# Side-chain changes in a nanobody against a tetratricopeptide repeat protein

The target was a tetratricopeptide repeat domain-containing protein from *Candidatus* Nitrosotalea okcheonensis.

Target sequence: MRLEQEFIKLNENTVELLSNKGSILAEKYGKISEALVCYNNALEINPDYVNALIGKGSCLATFGETKTAILFYNEALKIDPRNVDALIGKG

Starting nanobody, numbered sequentially along the chain: QVQLVESGGGSVQAGGSLRLSCAASGVTSSITVVGWFRQAPGKQREFVAAIAARGPDTYYADSVKGRFTITRDNAKNTMYLQMDSLKPEDTAVYYCNAKSFRRGFYFLNYWGQGTQVTVSS

Predicted complex (target, then binder):
């Protein structure tokens, strides 16, 4: 595997792990601020990671940042237009 | 389904205190975060405070930090908002809110009917 492809794969794994950690923190523990940090870190590596966009929107909505949350849900929908989770978050 | 019922609203003078209660019923084990929002006439609904359903984490809007305290009593499925040093700008309808996070990143919302808080100068 070329060195460039190895870096791309490492970034994809790291983004998934950060997003999954954020999801566990929010859903299982209600640690919304810590979850938000995880999603932000995932998005610094891959700004188009759909699950992190949705998760960030959900954390912001919990704090009443509804207009900003909708922006992130809309970005997720631009990437995956049939994403049910982003549609539920906007509702 | 989850149902939320607020109580404890009323009128007080500036500098006074009120304690709001929110009793939850139904499938309460699914709730991840509970909290309070408020809406003054002509304004958008704004976040006040939240608490994790199963843990110590609390969150406050900057405008209420140091004056408001959110707590919960899991045996009674009831959440409380102690509001001290009240100001006229705290006047609003206060809504209890519960969120049930699903798949780790989206949520179902539940809302109470609202309770009026009025703070006079």
């Amino acid at each position: 595997m070329r060195l460039e492809q190895e870096f791309i794969k490492l970034n994809e794994n790291t983004v998934e792990l950060l997003s999954n950690k954020g999801s566990i923190l929010a859903e299982k523990y209600g640690k919304i601020s810590e979850a938000l940090v995880c999603y932000n870190n995932a998005l610094e590596i891959n700004p188009d990671y759909v699950n992190a966009l949705i998760g960030k929107g959900s954390c912001l909505a919990t704090f009443g940042e509804t207009k900003t949350a909708i922006l992130f849900y809309n970005e997720a929908l631009k990437i995956d237009p049939r994403n049910v989770d982003a549609l539920i978050g906007k509702g | 389904q989850v149902q939320l019922v607020e109580s404890g609203g009323g009128s007080v003078q500036a500098g006074g205190s009120l304690r709001l209660s929110c009793a939850a019923s139904g499938v309460t084990s699914s709730i991840t975060v509970v909290g309070w929002f408020r809406q003054a006439p002509g304004k958008q609904r704004e976040f006040v405070a939240a608490i994790a359903a199963r843990g110590p984490d609390t969150y406050y809007a900057d405008s209420v930090k140091g004056r408001f305290t959110i707590t919960r009593d899991n045996a009674k499925n009831t959440m409380y908002l102690q509001m001290d040093s009240l100001k006229p700008e705290d006047t609003a309808v206060y809504y209890c809110n519960a969120k049930s996070f699903r798949r780790g990143f989206y949520f179902l919302n539940y809302w109470g009917q609202g309770t009026q808080v009025t703070v006079s100068s």

All structures and outcomes here were computed, and none was measured.

## Trial 1: Y59L

Binder Y59, in CDR2, hydrogen-bonded to the backbone of target G30 and I32 and lay against I32 and F63. The calculation strongly disfavored its change to leucine. The variant had no reliable binding pose, probably because leucine offered neither the hydroxyl nor the reach of tyrosine.

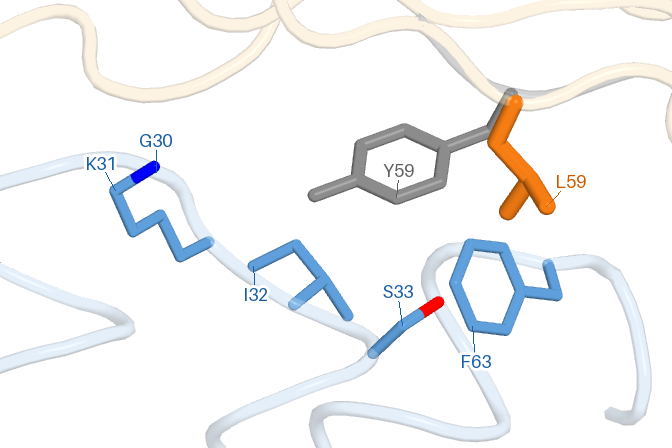
Y59L laid onto the parent pose, with the old side chain gray, the new one orange and target G30, K31, I32, S33 and F63 blue. Each close-up shows one of several predicted models, with close polar atoms joined by dashes; the text follows the consensus of the predictions, so the two can differ.

## Trial 2: Y59F

Y59F kept the ring that touched target I32 and F63 and removed the hydroxyl that bonded to the target backbone. It too was strongly disfavored, and the binder could not be placed with confidence. Since only the hydroxyl differed, its hydrogen bonds appeared important.

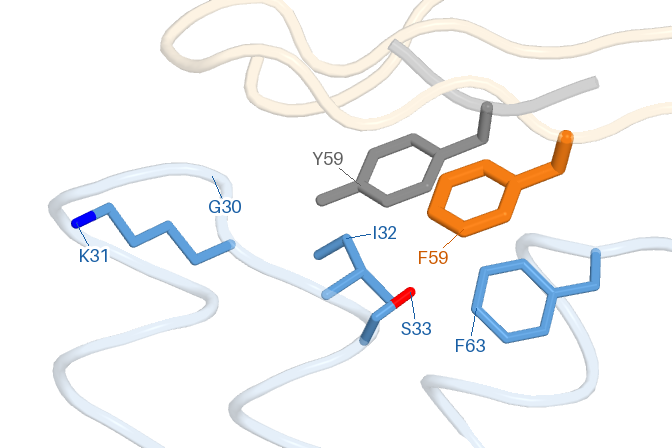
Y59F beside target G30, K31, I32, S33 and F63.

## Trial 3: T32S

Binder T32, in CDR1, rested against target E27. The calculation favored serine here, and T32S entered the parent sequence. S32 kept the contact and added a hydrogen bond to the E27 backbone, while binder R54 gained one to the backbone of target K28. Losing the methyl group may have let the hydroxyl approach the helix more easily.

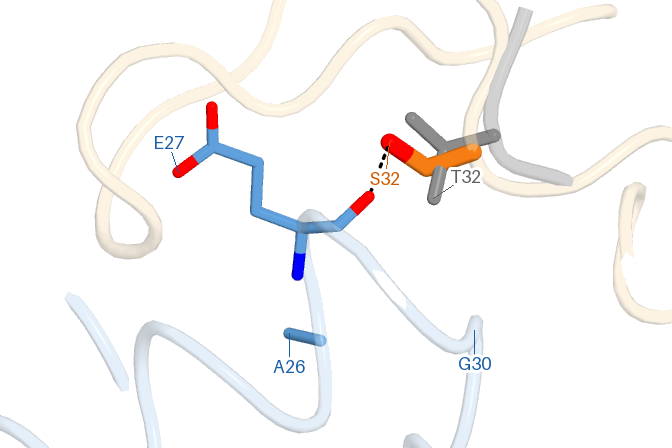
T32S with target A26, E27 and G30.

## Trial 4: K99V and F107A

In the binder's CDR3, K99 touched target T62, and F107 lay against target S58 and A61. Together, K99V and F107A were favored, and both were carried forward.

V99 only grazed T62, while the backbone of A107 hydrogen-bonded to S58. Binder F101, R103 and Y106 gained contacts with target C59, S23 and Y73, respectively. Smaller side chains perhaps let the loop settle against the helices, although neither change was tested alone.

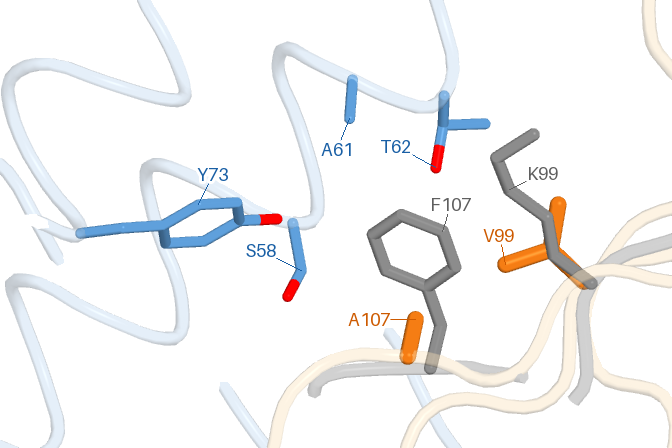
K99V and F107A near target S58, A61, T62 and Y73.

## Trial 5: S32R

Binder S32 touched target E27 and bonded to its backbone. Arginine in its place was heavily disfavored, and no dependable complex emerged. Although arginine can pair with glutamate, its long side chain probably did not fit so close to the helix.

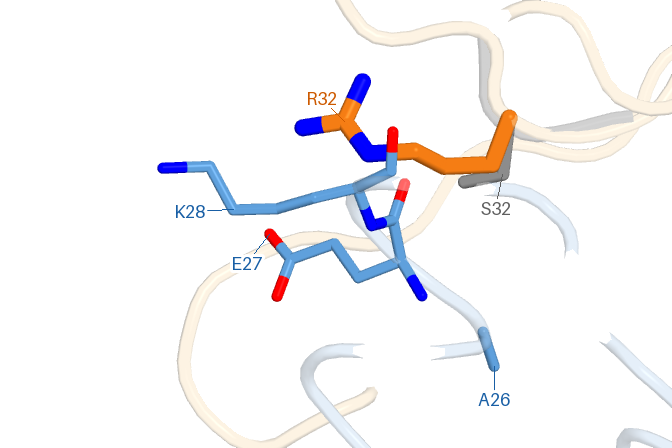
S32R laid onto the parent pose, with target A26, E27 and K28.

## Trial 6: F101I and F105D

Binder F101 sat among target A26, E27, I32, S58 and C59, while binder F105 now touched target A86. The calculation strongly disfavored F101I combined with F105D and gave no trustworthy pose. Loss of the well-surrounded F101 ring, a poorly solvated charge at 105, or both could have been responsible.

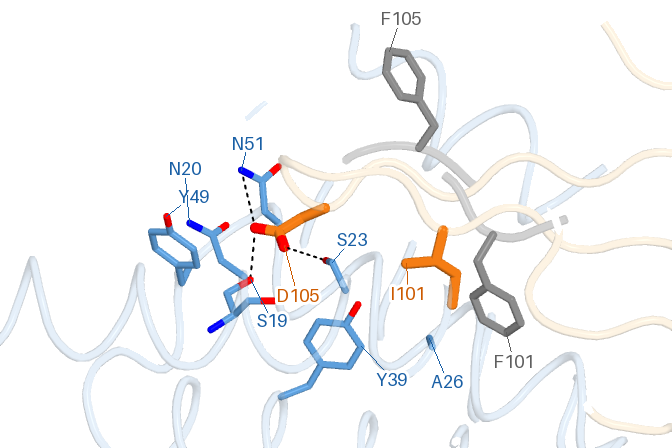
F101I and F105D with target residues including S23, A26, Y39 and N51.

## Trial 7: D57L

Binder D57, in CDR2, formed a salt bridge with target K31. Leucine, similar in shape but uncharged, was disfavored by a wide margin. The binder's position became uncertain, suggesting that the charge pair had helped to locate CDR2.

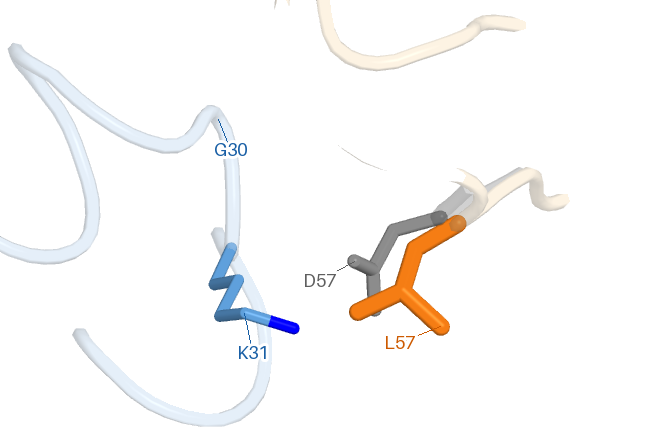
D57L laid onto the parent pose, beside target G30 and K31.

## Trial 8: F105G

F105G removed the binder side chain that touched target A86. The change was favored by the calculation and joined the parent sequence.

The G105 backbone hydrogen-bonded to target S58, binder F101 reached target T62, and binder R103 formed a salt bridge with target E27. The contacts of R103 with target S23 and of binder Y106 with target Y73 were lost. Glycine's small size and flexibility probably allowed the loop to reseat.

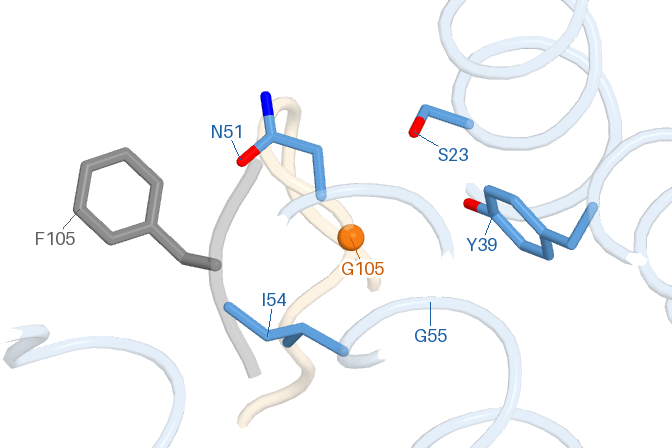
F105G, with the old binder laid onto the new pose, near target S23, Y39, N51, I54 and G55.

## Trial 9: R103S

Binder R103 leaned on target I24 and paired with E27. The calculation was essentially indifferent to serine here, so the parent sequence kept arginine. S103 only brushed E27, and binder F101 lost contact with target T62. The salt bridge apparently contributed little, as is common for charge pairs exposed to water.

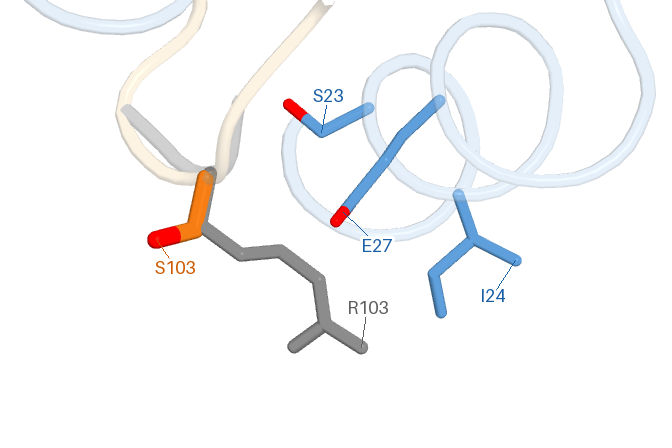
R103S with target S23, I24 and E27.

## Trial 10: Y59I

Y59I put a branched aliphatic residue in place of the binder tyrosine that met target G30, I32 and F63. It was strongly disfavored and left the pose unresolved. As with leucine and phenylalanine, hydrophobic character seemed unable to replace the hydrogen bonds to the target backbone.

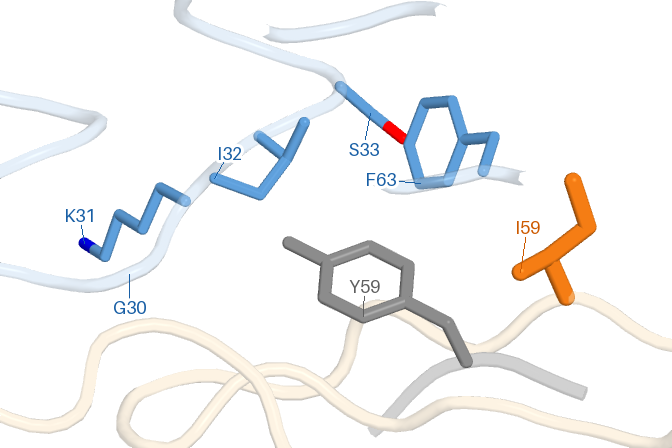
Y59I beside target G30, K31, I32, S33 and F63.

## Trial 11: D57Y and G105S

Binder D57 paired with target K31, and the backbone of binder G105 bonded to target S58. Making D57Y and G105S together was heavily disfavored.

Y57 touched K31 and hydrogen-bonded to it. S105 kept the S58 bond, touched target I54 and added hydrogen bonds to target S23, Y39 and the N51 backbone. However, the salt bridges of binder D57 and R103 disappeared, as did the contact of binder F101 with target T62. Given trial 7, losing the charge at 57 was a plausible cause, but the changes were not separated. Extra hydrogen bonds did not ensure a better prediction.

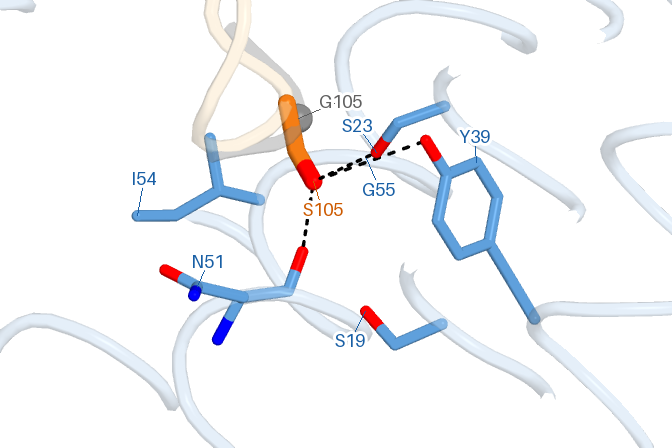
G105S among target S19, S23, Y39, N51, I54 and G55.

## Trial 12: R103H

R103H replaced the binder arginine that contacted target I24 and E27. The result was about neutral, and the parent sequence stayed unchanged. H103 made only glancing contact with target E27 and D85, again suggesting that little depended on this side chain.

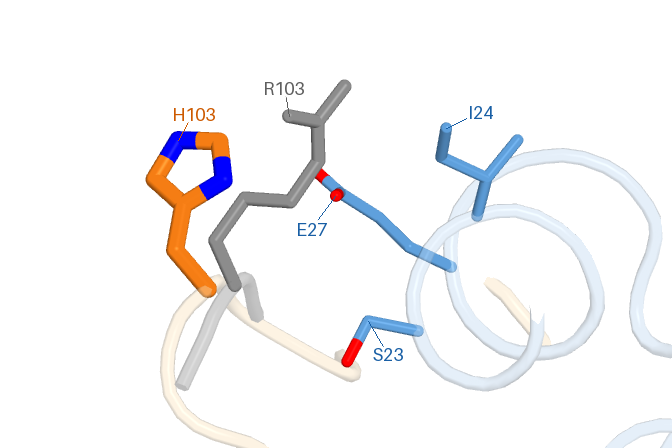
R103H with target S23, I24 and E27.

## Trial 13: V33F

Binder V33, in CDR1, nestled against target G30 and I32. The calculation strongly disfavored phenylalanine there and found no convincing arrangement of the complex. The ring was probably too large for the space that valine filled.

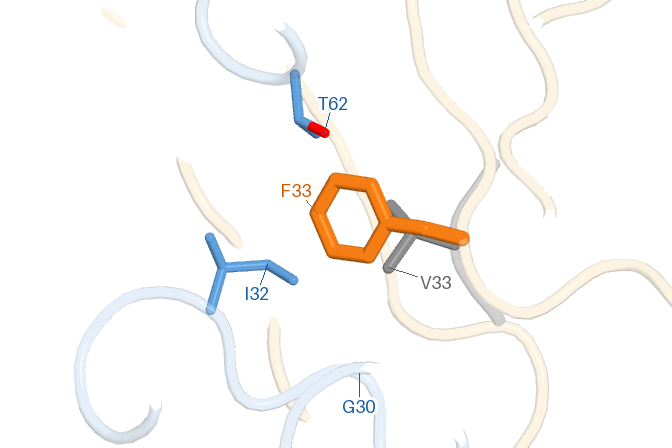
V33F near target G30, I32 and T62.

## Trial 14: A52T

Binder A52, in CDR2, lay against target G30. Its change to threonine was strongly disfavored. T52 still touched G30, while binder R103 lost its salt bridge with target E27. These contacts did not explain the result, since that bridge had seemed dispensable in trials 9 and 12. Crowding by the branched side chain was one possibility.

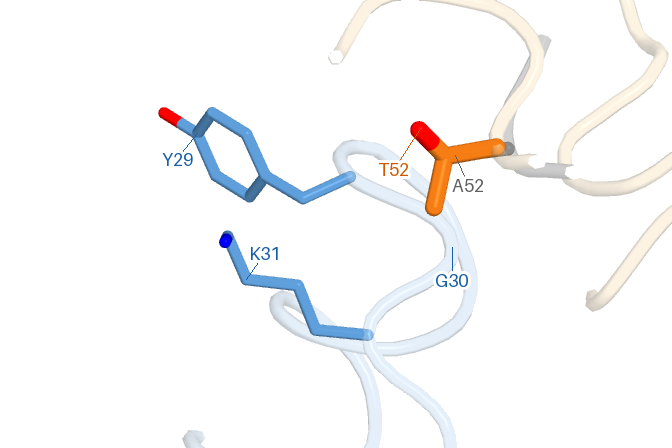
A52T beside target Y29, G30 and K31.

## Trial 15: S32A and G105D

Binder S32 bonded to the backbone of target E27, and binder G105 used its own backbone to bond to target S58. S32A with G105D was disfavored by a large margin, and no pose could be trusted. Either the missing hydroxyl or the added carboxylate could have been the cause. Aspartate at 105 had also appeared in trial 6, likewise with another change.

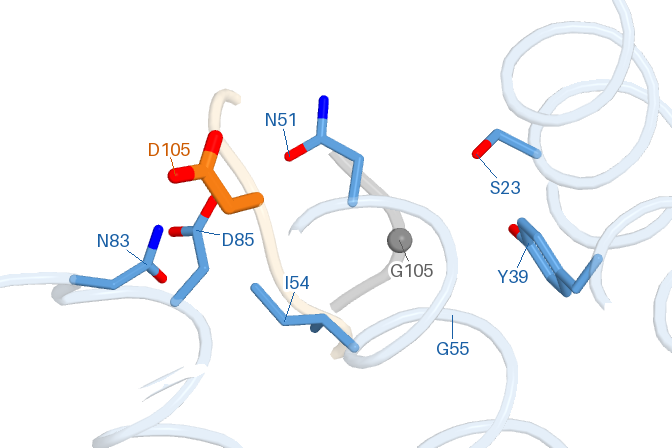
G105D laid onto the parent pose, with target residues including S23, Y39, N51, I54 and D85.

## Trial 16: S32R and F101W

Binder S32 bonded to target E27, and binder F101 touched target A26, E27, I32, S58, C59 and T62. The calculation strongly disfavored S32R together with F101W and could not place the binder reliably. Because S32R alone had done the same, the trial revealed little about tryptophan at 101.

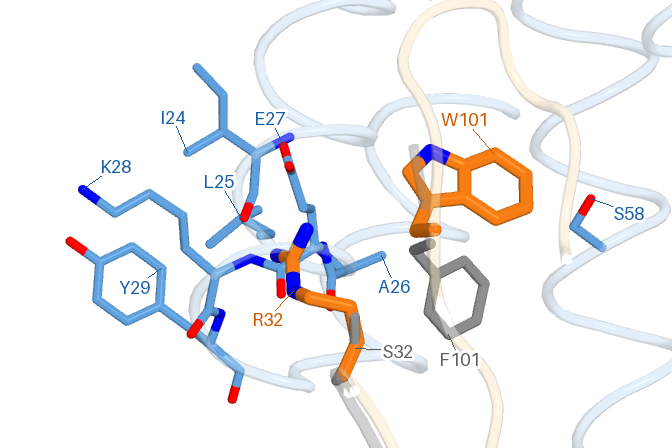
S32R and F101W laid onto the parent pose, with target residues including A26, E27, K28 and S58.

## The resulting design

The best design was the parent sequence established in trial 8, carrying T32S, K99V, F105G and F107A. The calculation strongly favored it over the starting nanobody and predicted its interface with confidence.

Final sequence: QVQLVESGGGSVQAGGSLRLSCAASGVTSSISVVGWFRQAPGKQREFVAAIAARGPDTYYADSVKGRFTITRDNAKNTMYLQMDSLKPEDTAVYYCNAVSFRRGGYALNYWGQGTQVTVSS

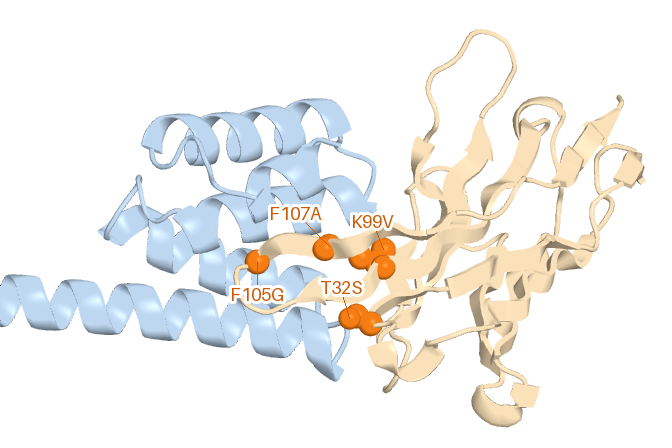
The whole final complex, with the target pale blue, the binder pale orange and the side chains that differ from the start as orange spheres.

## What this target wants from a binder

The predictions favored a close match to the target loop at G30 and K31 and the adjoining I32. On the binder, this meant tyrosine at 59 to hydrogen-bond to the backbone, aspartate at 57 to pair with the lysine, and the small residues V33 and A52. Serine was preferred at binder position 32, beside the backbone of target E27. Binder framework residues F37 and F47 touched target G64 and F63 but were never varied.

In the binder's CDR3, the favored design kept F101 against the target helices and Y106 against target D85 and I88, although neither ring was tested alone. Glycine at 105 was favored, as was the pair V99 and A107, with the backbones of 105 and 107 both bonding to target S58. Position 103 tolerated serine or histidine in place of arginine.

The predictions argued against removing the binder's hydroxyl at 59 or charge at 57, and against adding bulk at 32, 33 or 52. Aspartate or serine at 105 and replacements at 101 also called for caution, though they were disfavored only in combination with other changes.